Engineer: The target is TraA, a putative conjugal transfer protein from Orientia, possibly just one domain. The binder is a 68-residue minibinder.

Target: MSYLKIRKVQYFYNQSIPLYFSKSTEVQIVKKYLETHRGIDCFAMNSDLRASIVLNTDTQENYPAFTAFLRNAKGEVTGAQVMYLNSKTGDKADISVPSRAFGKSRAFGKISGSFVRISQWNPSNPPITIITEGVETALSLKPIDGKIIAGVDVHNFKNLLQEKKSS

Starting binder: MEEIEIIIRLKADEIEVIARNNSKDLVRKFNNVELKLEKEYPPEERASSKPKIAKELVKELKKILKEV

Where is the site?

Analyst: The binder's first strand pairs with the target strand from Ile128 to Thr132, while its second helix covers target Leu141 and Ile144 and approaches target Arg38. Mutations are always in the binder, and residues numbered above 68 are the target's. All structures and changes in binding here are computed, not measured.

Engineer: Take isoleucine in place of Met1, valine for Ile6, arginine for Lys50 and leucine for Lys62. Met1 touches Pro127, Ile6 touches Ile130, Lys50 salt-bridges Glu136 near target Arg38, and Lys62 grazes Ile144. Does this mutant retain, exceed or fall short of the parent's binding?

Analyst: It is predicted to retain it, so the parent stays. Val6 preserves the strand pairing and Ile1 loses contact. Arg50 trades the salt bridge for backbone hydrogen bonds, still beside a like charge.

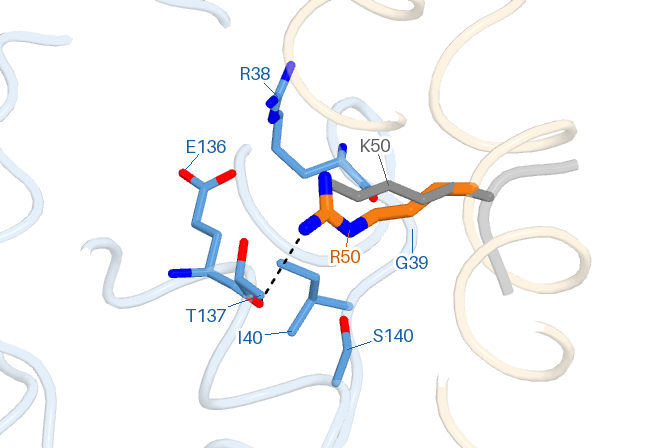
Arginine in place of Lys50 near target Arg38 and Glu136, with the old side chain gray, the new orange and target residues blue. In every panel, a dashed line is a polar contact in that particular model; a bond that most other predictions lack is treated as absent in the text.

Engineer: Would valine in place of Ile6, isoleucine for Arg20 and leucine for Ala47 mature affinity? Ile6 lies against Ile130, Arg20 has no steady partner, and Ala47 touches target His37.

Analyst: Yes, the predicted gain is large, and this becomes the parent. Val6 shifts onto Ile128, while binder Ile7, Ile8 and Leu10 gain contacts. Neither Ile20 nor Leu47 steadily touches the target, so the strand may simply seat better.

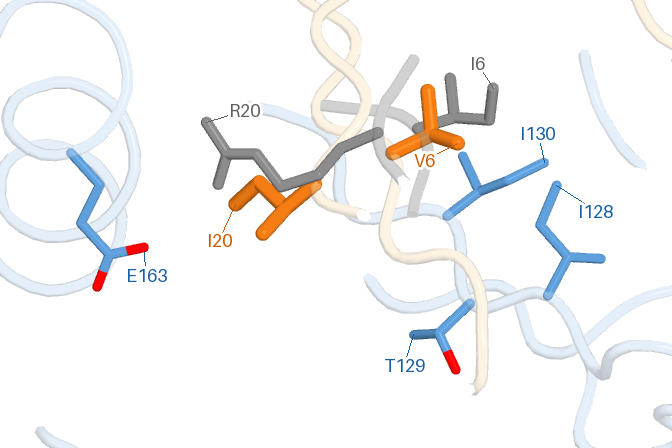
Valine in place of Ile6 and isoleucine for Arg20, with target Ile128, Ile130 and Glu163.

Engineer: Leu10 touches Thr137 and bonds to Glu133 through its backbone, and Leu65 touches Ile128. Is binding better with methionine in place of Leu10 and valine for Leu65?

Analyst: No, it is predicted to be worse. Both keep their nonpolar contacts, but hydrogen bonds from binder positions 3 and 10 disappear, perhaps loosening the strand's ends.

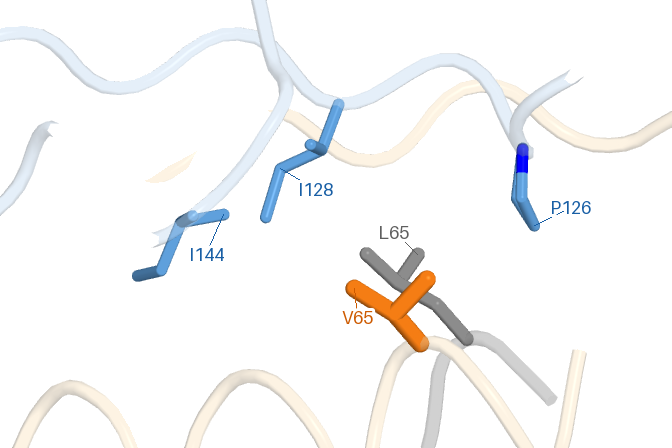
Valine in place of Leu65, with target Pro126, Ile128 and Ile144.

Engineer: Would arginine in place of Lys11 and phenylalanine for Val68 improve our hit? The old residues touch Glu133 and Pro126, respectively.

Analyst: No, a large predicted setback. Neither replacement holds a steady contact, and binder Leu10 leaves Thr137. The bulkier groups may fit these edges poorly.

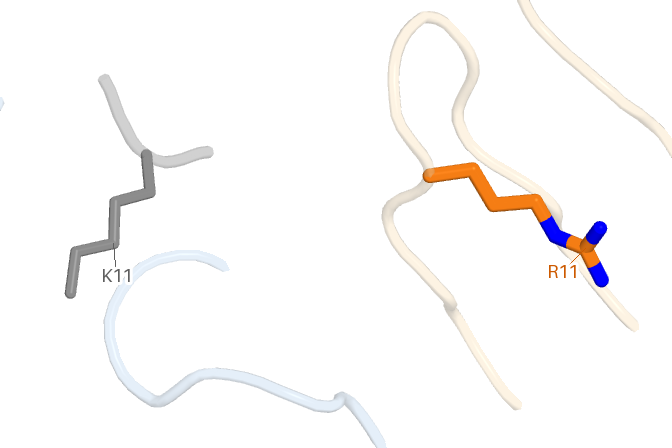
Arginine in place of Lys11, with the old binder laid onto the new pose and no target residue close enough to draw.

Engineer: Which way does affinity shift with glutamine in place of Glu3 and methionine for Leu65? Glu3 touches Pro127 and hydrogen-bonds to Thr129; Leu65 meets Ile128.

Analyst: Neither way, by prediction, and the parent stays. Gln3 loses the hydrogen bond, while flexible Met65 keeps Ile128 and adds Pro127, possibly compensating.

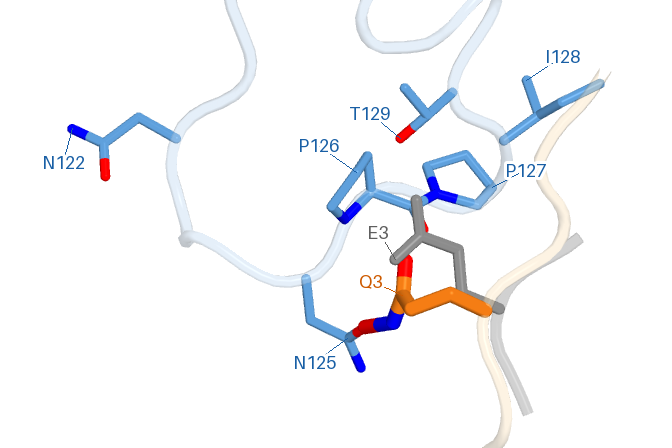
Glutamine in place of Glu3, with target Pro126, Pro127 and Thr129.

Engineer: Next is glutamate in place of Lys11, leucine for Glu34, arginine for Lys62 and phenylalanine for Leu65. Lys11 touches Glu133, Glu34 nothing steadily, Lys62 Pro143, and Leu65 Ile128. Does binding hold?

Analyst: It is predicted to fall far short. Arg62 still bonds to Pro143, Phe65 adds Ile144, and Leu34 makes no steady contact. Glu11 bonds to Thr137 but puts negative charge beside Glu133, a plausible cost.

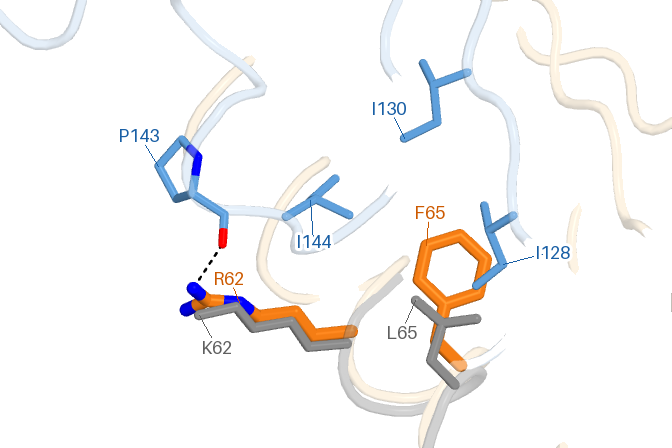
Phenylalanine in place of Leu65 and arginine for Lys62, with target Ile128, Pro143 and Ile144.

Engineer: Is affinity matured by tyrosine in place of Glu3, tryptophan for Leu57 and glutamate for Lys62? The originals contact Pro127 and Thr129, Leu141, and Pro143, respectively.

Analyst: No, predicted affinity erodes sharply, and no reliable binding arrangement emerges. Tryptophan may crowd Leu141, and glutamate cannot donate lysine's hydrogen bond to the Pro143 backbone.

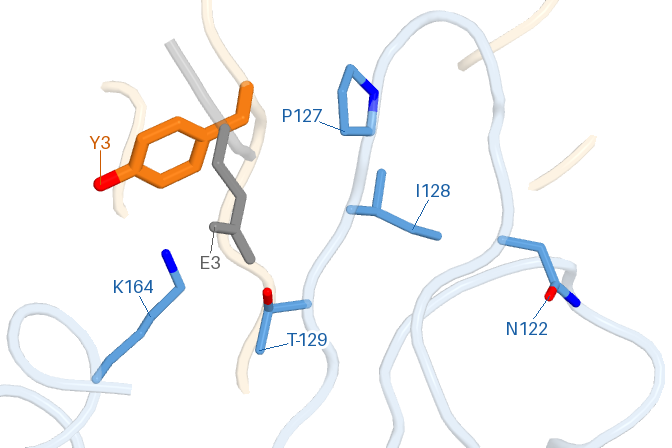
Tyrosine in place of Glu3, with target Pro127, Thr129 and Lys164.

Engineer: Glu16 grazes Leu161, and Leu57 rests on Leu141. Is binding better with alanine in place of Glu16 and lysine for Leu57?

Analyst: No, the prediction is far worse, with no dependable placement of the binder. Putting a charge against nonpolar Leu141 seems the likelier cause.

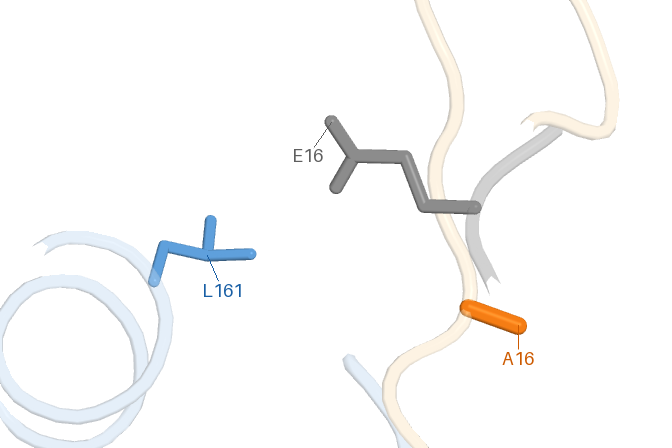
Alanine in place of Glu16 near target Leu161, with the mutant laid onto the parent's pose.

Engineer: Would glycine in place of Glu2 and isoleucine for Glu5 improve our hit? Those glutamates only brush Pro126 and Thr129, respectively.

Analyst: Yes, a predicted improvement, and it becomes the parent. Gly2 stays peripheral, but Ile5 reaches Leu161, and binder Ile8 gains a backbone hydrogen bond with Glu133. Isoleucine favors strands and suits that greasy neighbor, which may explain the gain.

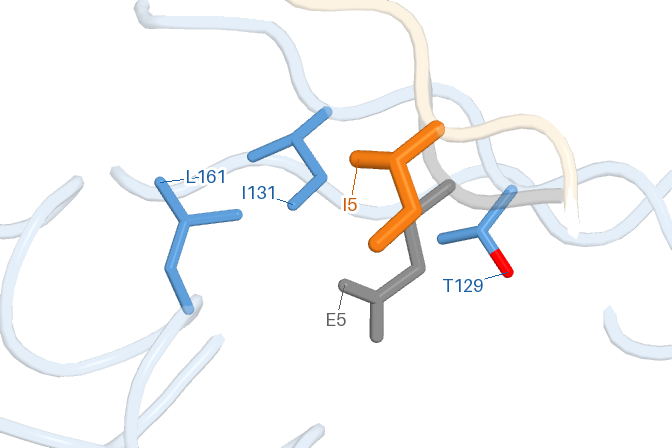
Isoleucine in place of Glu5, with target Thr129, Ile131 and Leu161.

Engineer: Consider methionine in place of both Ile4 and Ile5, tryptophan for Pro51 and tyrosine for Leu57. Ile4 touches Pro126 and Ile128, Ile5 Leu161, and Leu57 Leu141; Pro51 grazes target Arg38. Which way does affinity go?

Analyst: Steeply downward in the prediction, with no trustworthy complex. Losing two strand-favoring branched residues could matter, as could a ring against Leu141.

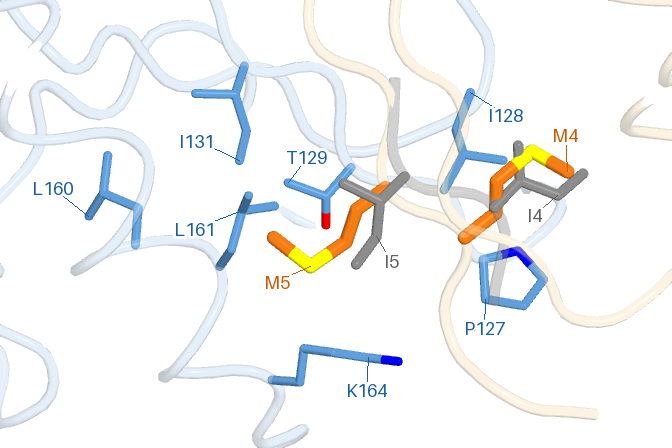
Methionines in place of Ile4 and Ile5, with target Pro127, Ile128 and Leu161.

Engineer: Now serine in place of Ile5, histidine for Val6, methionine for Ile7 and tyrosine for Arg9. The first three cover Leu161, Ile130, Ile131 and Phe157; Arg9 salt-bridges Glu133 and touches Val154 and Phe157. How does binding compare?

Analyst: It is expected to fall far short, and the binder's position is uncertain. Polar groups facing nonpolar surfaces, plus the loss of arginine's charge, probably undermine the pairing.

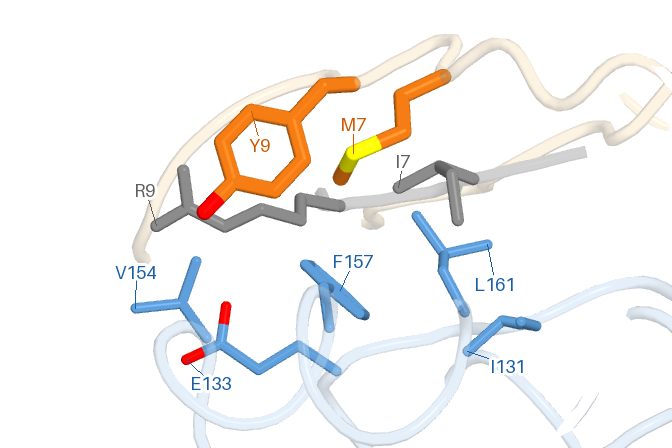
Tyrosine in place of Arg9 and methionine for Ile7, laid onto the parent's pose near target Glu133 and Phe157.

Engineer: Would glutamine in place of Met1, aspartate for Glu3 and isoleucine for Val58 mature affinity? Met1 touches Pro126; Glu3 bonds to Thr129 and Lys164; Val58 meets Leu141, Pro143 and Ile144.

Analyst: No, predicted affinity stays flat, and the parent remains. Gln1 only skims Pro126, but Asp3 keeps the Lys164 salt bridge and Ile58 all three partners, so the essential chemistry seems preserved.

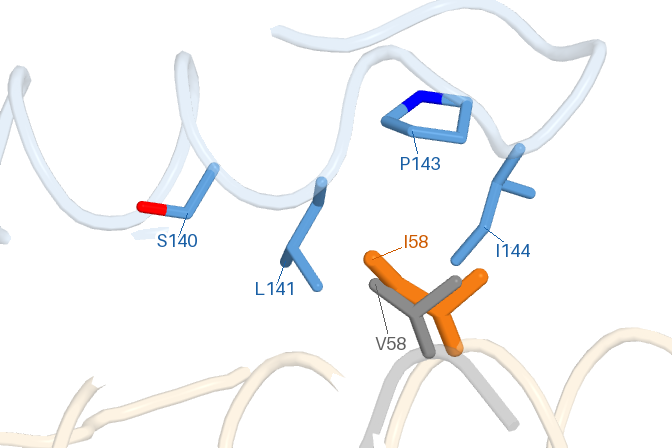
Isoleucine in place of Val58, with target Leu141, Pro143 and Ile144.

Engineer: Is binding better with phenylalanine in place of Met1, asparagine for Glu3, tyrosine for Leu57 and methionine for Val68? Met1 and Val68 touch Pro126, Glu3 pairs with Lys164, and Leu57 meets Leu141.

Analyst: No, it is predicted to be much worse, without a credible docked structure. Every mutant replacing Leu57 has behaved this way, which implicates that position, though it never changes alone.

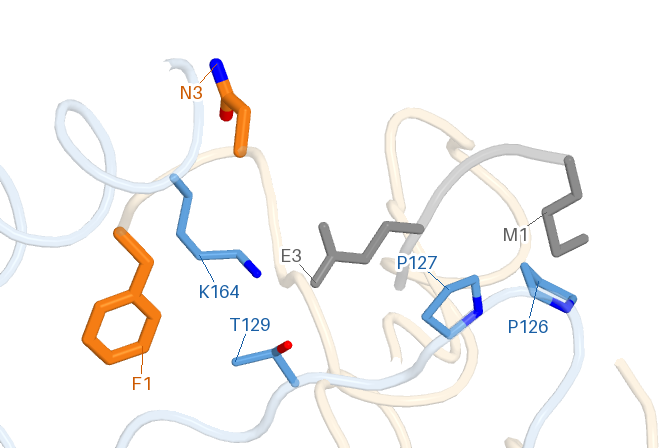
Asparagine in place of Glu3 and phenylalanine for Met1, laid onto the parent's pose near target Pro126 and Lys164.

Engineer: Would asparagine in place of Arg9, histidine for Leu10 and alanine for Leu61 improve our hit? Arg9 pairs with Glu133, Leu10 touches Thr137, and Leu61 touches Ile144.

Analyst: No, a major predicted setback. Asn9 keeps only Phe157, His10 leaves Thr137 while its backbone bonds to Glu133, and Ala61 leaves Ile144. The lost salt bridge and thinner packing probably both count.

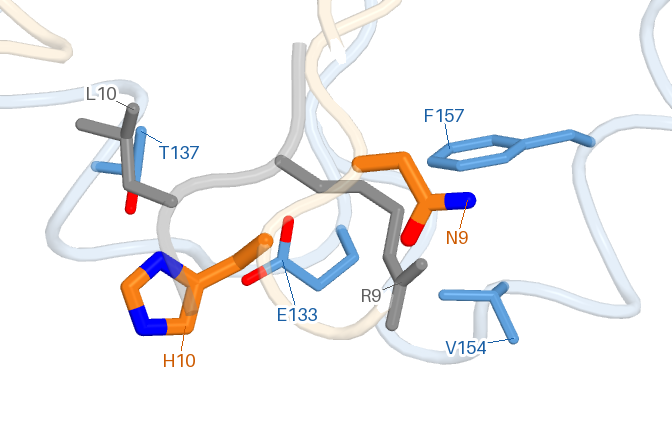
Asparagine in place of Arg9 and histidine for Leu10, with target Glu133, Thr137 and Phe157.

Engineer: Predict the shift for isoleucine in place of Val6, leucine for Ile7, phenylalanine for Leu10 and isoleucine for Pro51. Val6 touches Ile130, Ile7 Ile131 and Phe157, and Leu10 Thr137; Pro51 skims target Arg38.

Analyst: Affinity likely drops a long way. The new residues keep or add contacts, yet binder Ile8 and Leu57 both leave Leu141. Added bulk may lever the binder off that patch.

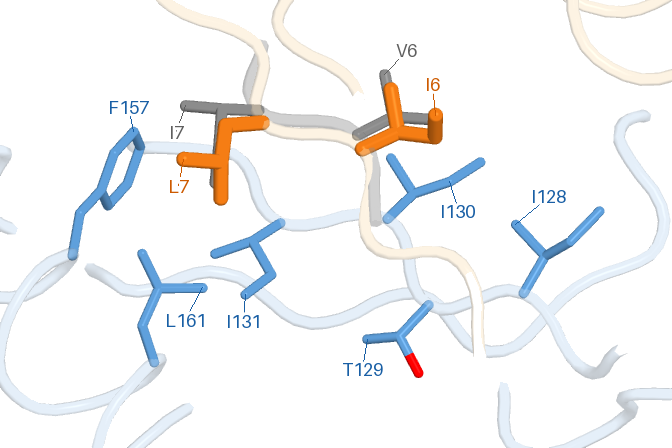
Isoleucine in place of Val6 and leucine for Ile7, with target Ile130, Ile131 and Phe157.

Engineer: Ala54 grazes Ser140 and Leu141, and Val58 meets Leu141, Pro143 and Ile144. Does arginine in place of Ala54, with leucine for Val58, retain, exceed or fall short of the parent's binding?

Analyst: It falls far short in the prediction. Arg54 sits near target Arg38, Leu58 hardly reaches Leu141, and binder Leu57 loses it. Arginine's bulk and charge may displace the helix.

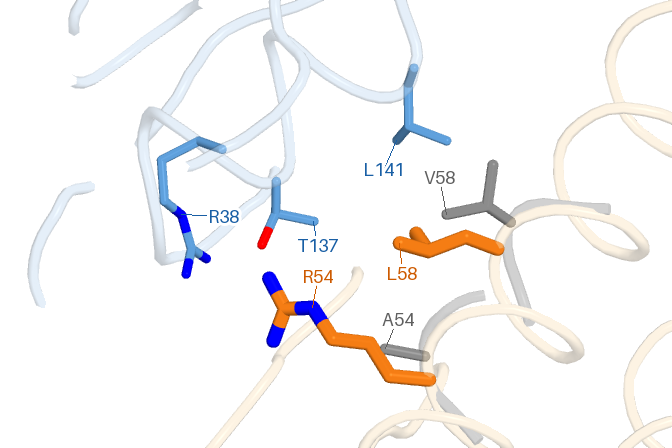
Leucine in place of Val58 and arginine for Ala54, with the old binder laid onto the new pose near target Arg38 and Leu141.

Engineer: Would glycine in place of Ile7, threonine for Ile8, glutamate for Lys50 and leucine for Val58 mature affinity? Ile7 touches Ile131 and Phe157, Ile8 Ile130 and Leu141, and Val58 the Leu141 patch; Lys50 lies near target Arg38.

Analyst: Yes, predicted affinity rises, and this mutant is kept. Glu50 turns repulsion into a salt bridge with target Arg38, plausibly outweighing the packing Gly7 gives up. Thr8 preserves the backbone pairing and touches Thr132. Leu58 keeps all three of valine's partners, which points to Arg54 as the earlier problem.

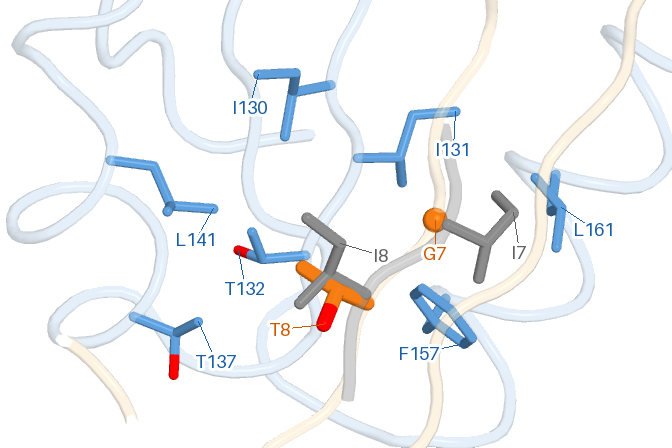
Threonine in place of Ile8 and glycine for Ile7, with target Ile131, Thr132 and Phe157.

Engineer: Which design is best overall?

Analyst: That last mutant, predicted to bind far better than the start, with a confidently modelled interface. It carries Gly2, Ile5, Val6, Gly7, Thr8, Ile20, Leu47, Glu50 and Leu58.

Final binder: MGEIIVGTRLKADEIEVIAINNSKDLVRKFNNVELKLEKEYPPEERLSSEPKIAKELLKELKKILKEV

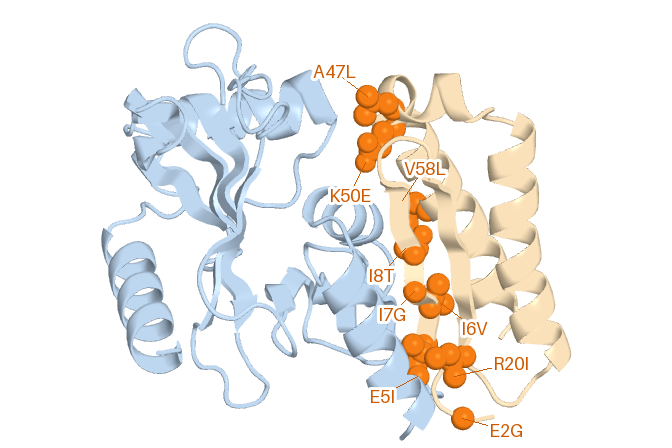
The final complex, with the target pale blue, the binder pale orange and side chains that differ from the start as orange spheres.

Engineer: What does this target want from a binder?

Analyst: The predictions favor a strand whose backbone at positions 4, 6 and 8 pairs with target Pro127 through Glu133, with branched side chains there and at 5. They favor leucines at 57, 61 and 65 and a medium aliphatic residue at 58, covering Leu141, Ile144 and Ile128, plus Leu10 against Thr137. Charges are best matched: binder Arg9 and Lys11 with Glu133, an acid at 3 with Lys164, and Glu50 with target Arg38.

They disfavor rings or charge at 57, a large positive residue at 54, an acid at 11, and polar or bulky groups at 6 and 10. Because the mutations come in groups, each single preference remains an inference.